Interviewer: The target is an HTH hxlR-type domain-containing protein from Candidatus Kaiserbacteria: MQEKMPAVCIDCPTSRVARVAGDFWLILIIRALLERTKRFSELHQELAGISTRTLSQKLDRAALEGLIERVEFAELPPRVEYSLTKKGKEFKKVVKAMESLAPLYEAECKNICIA

The starting design is a 77-residue minibinder: EERVYRFRLYIGGEPVDVLLITESELIDFFAYAGLSPDDVDLDFENGTISSNDPRLRRYYERHRDAMQENRDRYERQ

A model of the two together, with the target as the first chain:
Amino acid sequence: MQEKMPAVCIDCPTSRVARVAGDFWLILIIRALLERTKRFSELHQELAGISTRTLSQKLDRAALEGLIERVEFAELPPRVEYSLTKKGKEFKKVVKAMESLAPLYEAECKNICIA
Amino acid sequence: EERVYRFRLYIGGEPVDVLLITESELIDFFAYAGLSPDDVDLDFENGTISSNDPRLRRYYERHRDAMQENRDRYERQ
Repeated sequence: MQEKMPAVCIDCPTSRVARVAGDFWLILIIRALLERTKRFSELHQELAGISTRTLSQKLDRAALEGLIERVEFAELPPRVEYSLTKKGKEFKKVVKAMESLAPLYEAECKNICIA
Repeated sequence: EERVYRFRLYIGGEPVDVLLITESELIDFFAYAGLSPDDVDLDFENGTISSNDPRLRRYYERHRDAMQENRDRYERQ
């Protein structure tokens, strides 16, 4: 039997949520949707650096996990909008906890921080 | 406030429409159709959209009136 990192225990409450809270893009998508329902293009613009393919994949996963719902509008021009479910809105507590730790970290500075 | 682009739309090599549309609206349309911008040939400089993807053909044909009304909206401005 090949030795691996300790398996996440089945009854570990933290591990059950970590699949969502520990995914960089997924938790940021949830944060963005806590503000309001948003279009795909709005999420793409707000999540600087995410590819459209990655955003689509993360949104599909979030929907599969029951965190968001996708609503289609066949109007001018046709579009899709995303909003949090009741389950998804419960992640506000996680987002707020993460934000409370932000003062321990500097804002990222891409060109100046090298010096 | 976004720039409105004029795109000639080609599906299966055939010219099928001219769209007036912002980049955000175009990305939203592709997402609605289940497409990524990477799934089509977009040329912002020359103003062309081309694809052989059957999803684009199906979605455009199904929603032709909405796309044309969006163009007409911008033309009235």

Where do they meet?

Designer: The binder's first helix lies against target F40, S41 and the strand residues R70, E72 and R79. The loop after it reaches target T52 and R53, while the second helix faces a target loop carrying A74, L76 and P78. All the structures and binding outcomes here come from computation, with nothing measured.

Interviewer: The first round is H63F, in the binder's second helix. What happens?

Designer: Computed binding goes down. Phenylalanine touches target A74 and P78 just as histidine does, and binder D28 gains a salt bridge to target R39. The contacts don't explain the decline, though the larger ring may crowd the loop.

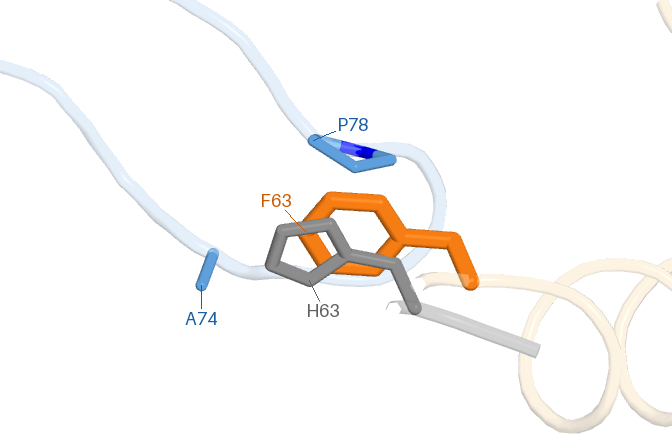
H63F beside target A74 and P78, with the old side chain gray, the new one orange and target residues blue. These views use one predicted model apiece and draw its polar contacts as dashes; the text follows the consensus of the predictions, so the two can differ.

Interviewer: And D28F, in the first helix?

Designer: The modelled interaction gets much weaker, with no reliable placement for the binder. Aspartate sits between target R39 and R79 and hydrogen-bonds to the backbone and side chain of target S41. A phenyl ring can supply neither those bonds nor the complementary charge.

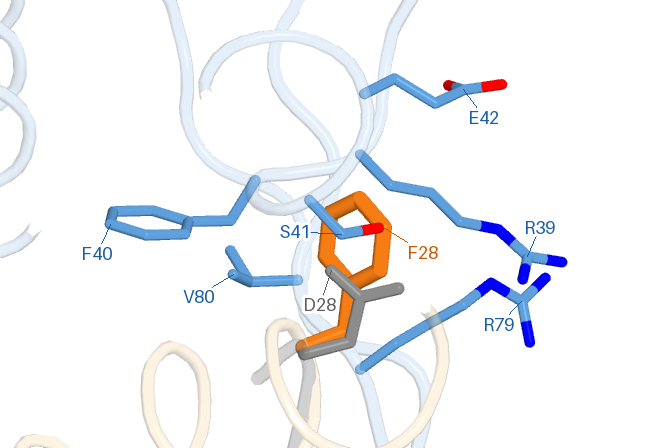
D28F laid onto the earlier pose, near target R39, S41 and R79.

Interviewer: What about H63A?

Designer: Computed binding goes up, making this the running best. Alanine keeps target P78 and gives up A74, while binder A66 now meets target E75 and binder M67 reaches P78. A smaller side chain probably lets the helix settle closer. D28's salt bridge to target R39 also appears, but H63F has that too, so it is unlikely to be the whole explanation.

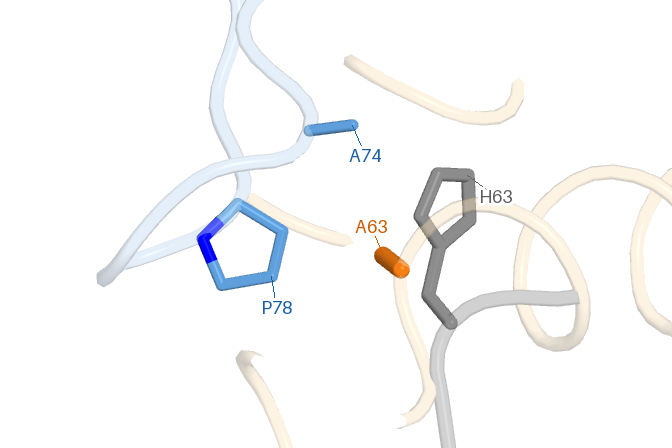
H63A beside target A74 and P78.

Interviewer: With A63 carried forward, what does the neighbouring R62Y do?

Designer: It weakens the modelled interaction. Arginine only grazes target E72 and A74, and tyrosine finds no lasting partner. Binder M67 picks up target P77, but binder N70 loses target L76. The positive charge may be useful near the target's glutamate.

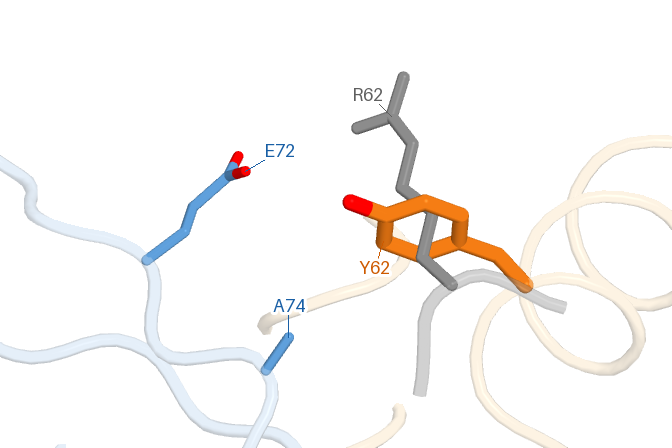
R62Y near target E72 and A74.

Interviewer: How does A66D fare, a turn along that helix?

Designer: Computed binding falls sharply. Alanine rests on target E75 and P78; aspartate touches L76 and P78 instead. The first helix is affected too: I27 trades target F40 for H44, D28 loses target R79, and Y32 loses target A74. A bigger, charged group here seems to disturb the whole fit.

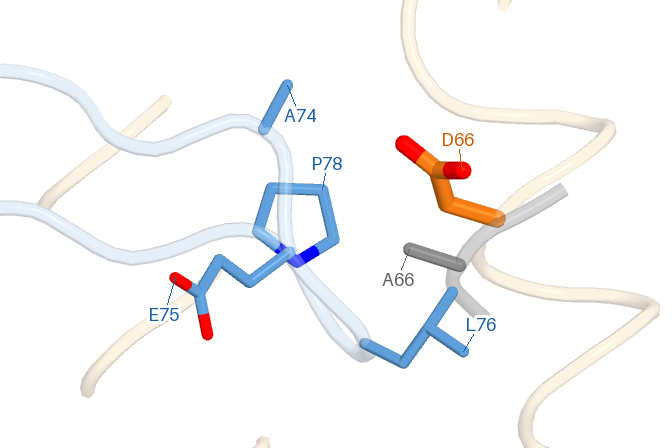
A66D among target A74, E75, L76 and P78.

Interviewer: Back in the first helix, E25M?

Designer: The modelled interaction is far weaker, and the pose becomes uncertain. In the running best, glutamate merely brushes target P78, so direct contacts don't account for this. Its charge might matter near the target's arginines.

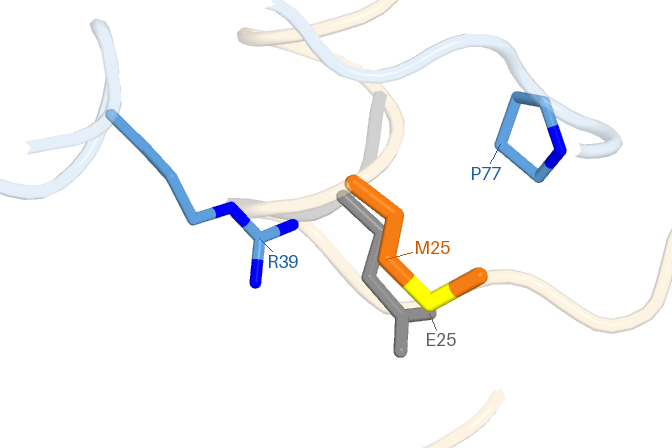
E25M near target R39 and P77.

Interviewer: What comes of M67F, in the second helix?

Designer: Computed binding holds about level, so methionine stays. Both side chains lie against target P78, suggesting that either a flexible or an aromatic hydrophobic group can cover the proline.

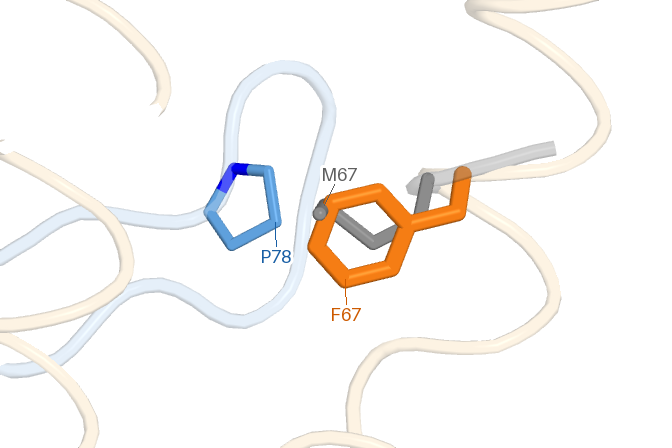
M67F beside target P78.

Interviewer: And N70I, farther along?

Designer: A large drop in computed binding follows, and no dependable pose remains. Asparagine sits against target L76. Isoleucine might seem a natural partner for leucine, but asparagine's compact shape or polar amide may matter more.

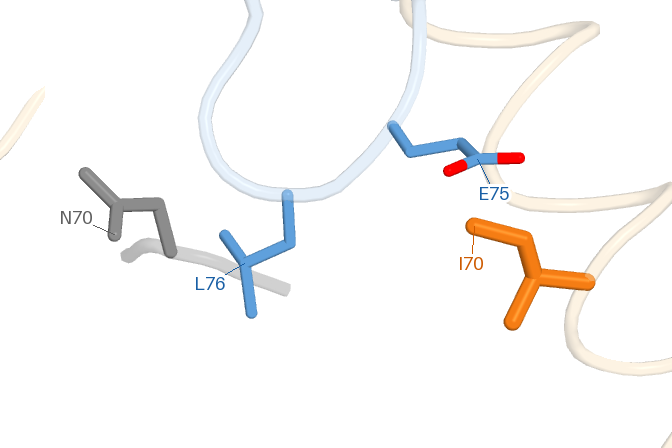
N70I laid onto the earlier pose, near target E75 and L76.

Interviewer: What about R73K, toward the end of that helix?

Designer: The modelled interaction is essentially unchanged, and arginine is kept. It only skims target L76, and lysine makes no persistent contact, as might be expected at the interface's edge.

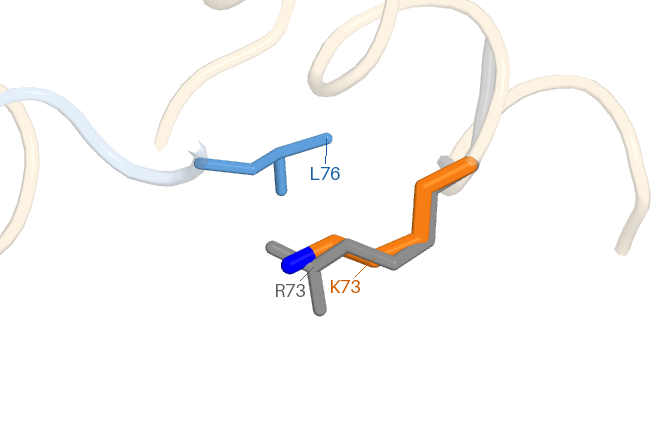
R73K near target L76.

Interviewer: How does N70Y do?

Designer: Computed binding goes down steeply. Asparagine's contact with target L76 gives way to an unsettled complex. Tyrosine has a polar tip, but its bulk may be a poor fit here.

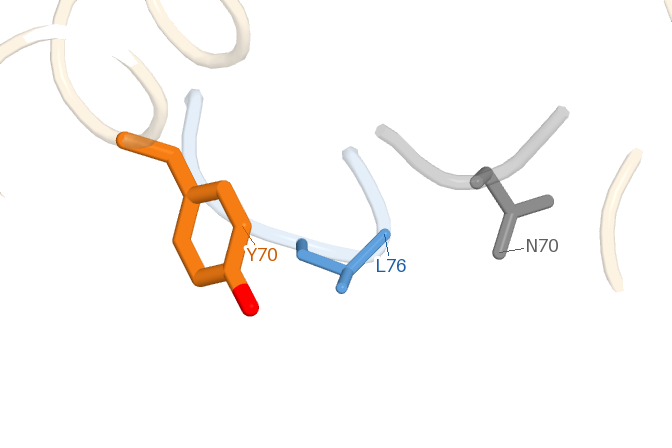
N70Y laid onto the earlier pose, beside target L76.

Interviewer: This round pairs R62A with E69D, both in the second helix. The result?

Designer: The modelled interaction gets weaker. Alanine loses arginine's faint contact with target E72 and A74, while aspartate at 69 touches target L76, as glutamate does. Losing arginine would fit the R62Y result, but the two mutations can't be separated.

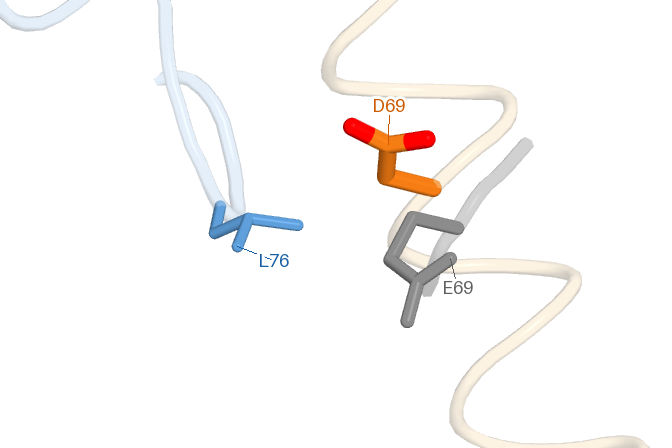
E69D beside target L76.

Interviewer: And E25L with A31G, in the first helix?

Designer: Computed binding is much lower, with no trustworthy pose. E25 only grazes target P78, but A31 nestles against target F40 and its backbone hydrogen-bonds to target R70. Glycine removes the methyl group and tends to loosen helices. Since E25M alone is also very damaging, either mutation could be responsible.

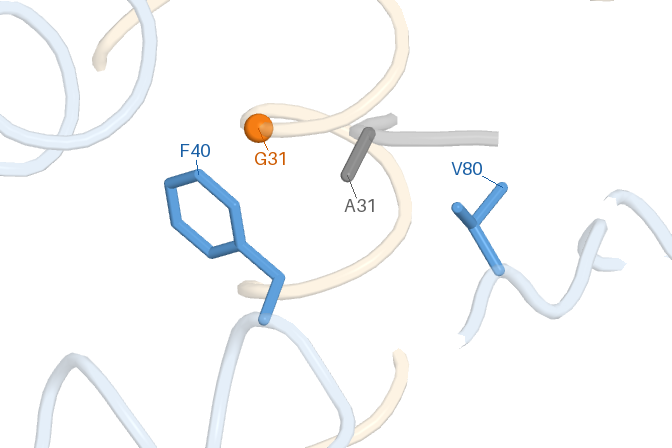
A31G near target F40 and V80.

Interviewer: What does A66R do?

Designer: It greatly weakens the modelled interaction, leaving the binder's position unresolved. Alanine lies against target E75 and P78. Arginine could in principle pair with that glutamate, but with aspartate also faring badly, the spot probably lacks room for a larger, charged group.

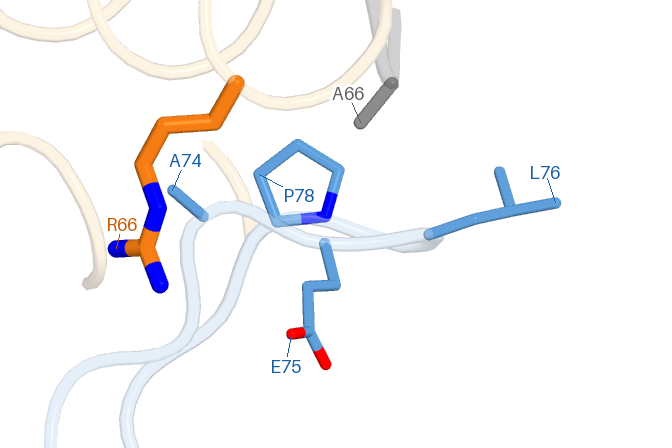
A66R laid onto the earlier pose, among target A74, E75, L76 and P78.

Interviewer: How about S24D, in the first helix, together with N70Q?

Designer: Computed binding drops a long way, and no convincing pose emerges. Serine lightly touches target S41, and asparagine rests on target L76. Glutamine keeps the amide but lengthens it. That fits a preference for asparagine's shape, though the added charge at 24 could equally be the cause.

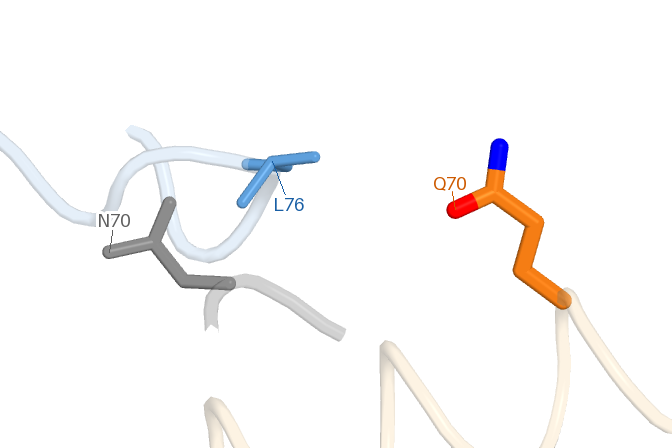
N70Q laid onto the earlier pose, beside target L76.

Interviewer: What happens with E69R?

Designer: The modelled interaction weakens. Glutamate lies against target L76, whereas arginine hardly reaches it, and binder N70 loses that leucine too. The longer, oppositely charged side chain seems to loosen this end of the interface.

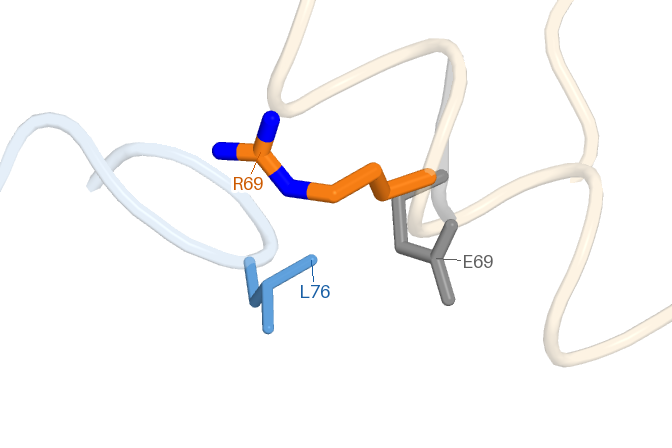
E69R beside target L76.

Interviewer: And I27L in the first helix, with S36T in the following loop?

Designer: Computed binding goes up by a large margin, and this becomes the running best. Isoleucine contacts target F40 and S41; leucine lies against target H44 instead. Serine by now only skims target T52 and R53, whereas threonine, with its extra methyl, sits firmly on T52. Leucine also suits a helix better. Either mutation, or both, may supply the gain.

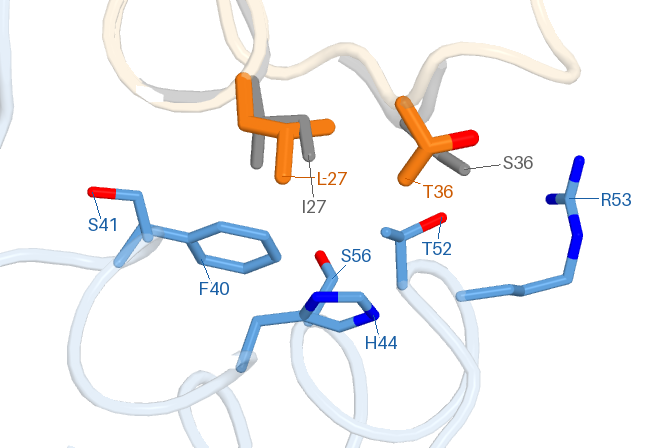
I27L and S36T near target F40, S41, H44, T52 and R53.

Interviewer: Keeping both, what does F29M do in the first helix?

Designer: The modelled interaction gets far weaker. Methionine still touches target P78, and binder Y32 gains a backbone hydrogen bond to target R70, but binder A66 loses target L76 and P78. The rigid ring may cradle the proline in a way that keeps the second helix in place.

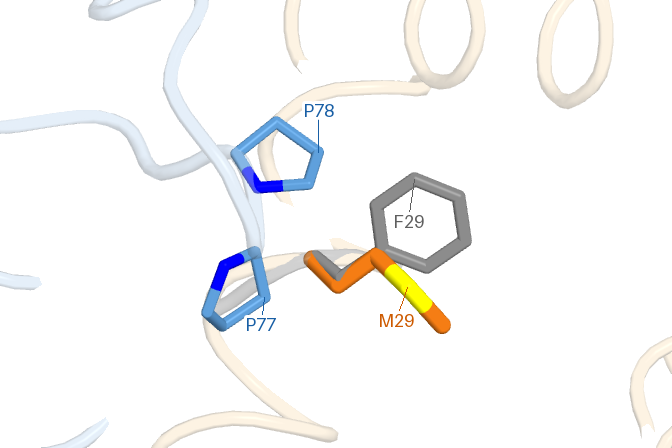
F29M beside target P77 and P78.

Interviewer: What about A66E with M67I?

Designer: Computed binding goes down. Alanine touches target E75, L76 and P78; glutamate keeps E75 and L76 but swaps P78 for A74. Isoleucine, like methionine, contacts P78. The other results at 66 cast suspicion on the glutamate, although this round doesn't isolate it.

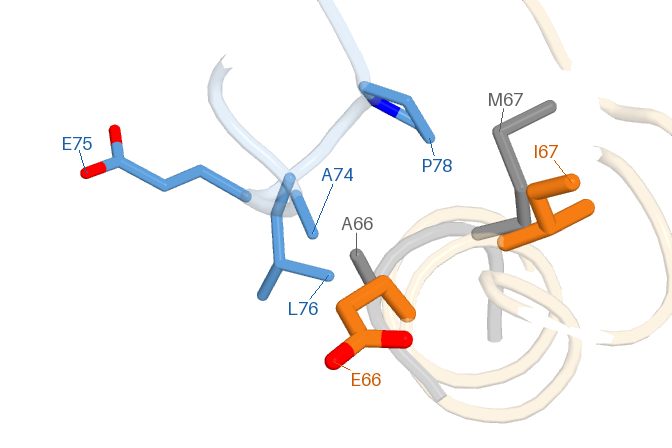
A66E and M67I among target A74, E75, L76 and P78.

Interviewer: And L19I, in the binder's second strand?

Designer: The modelled interaction stays about the same, so leucine remains. Neither side chain has a stable contact with the target. Elsewhere, binder D28 gains a hydrogen bond to target F40's backbone, and binder A66 loses target L76.

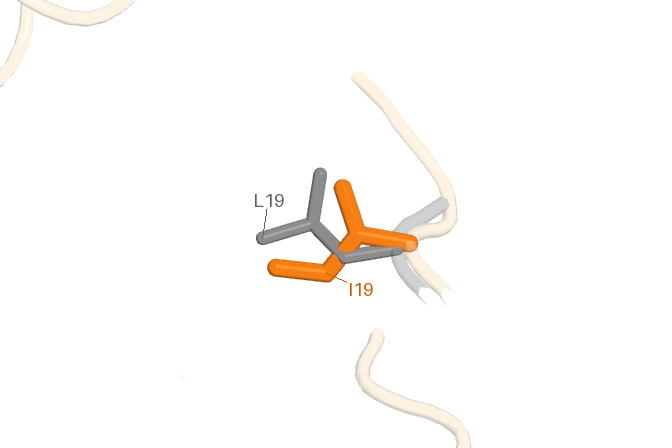
L19I, with no target residue close enough to be drawn.

Interviewer: Which design is best overall?

Designer: The one carrying H63A, I27L and S36T. Its interface is confidently predicted, and its computed binding is far above that of the start: EERVYRFRLYIGGEPVDVLLITESELLDFFAYAGLTPDDVDLDFENGTISSNDPRLRRYYERARDAMQENRDRYERQ

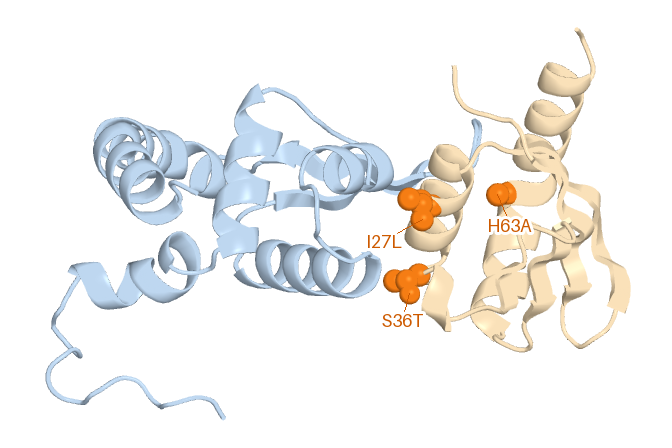
The final complex, with the target pale blue, the binder pale orange and side chains that differ from the start as orange spheres.

Interviewer: So what does this target want from a binder?

Designer: The predictions favor a polar anchor surrounded by close packing. Binder D28 hydrogen-bonds to target S41 and forms a salt bridge with target R39, while binder D39 pairs with target R53. Binder A31 fits against target F40, and binder Y32 spans target E72 to A74, P78 and R79. Leucine at 27 and threonine at 36 are favored as a pair, meeting target H44 and T52.

Around target P78, the predictions favor an aromatic ring at binder position 29, small alanines at 63 and 66, and methionine or phenylalanine at 67. They argue against rings at 28 and 63, charged bulk at 66, and replacing E25, R62, E69 or N70, even though those residues are not among the final design's main contacts.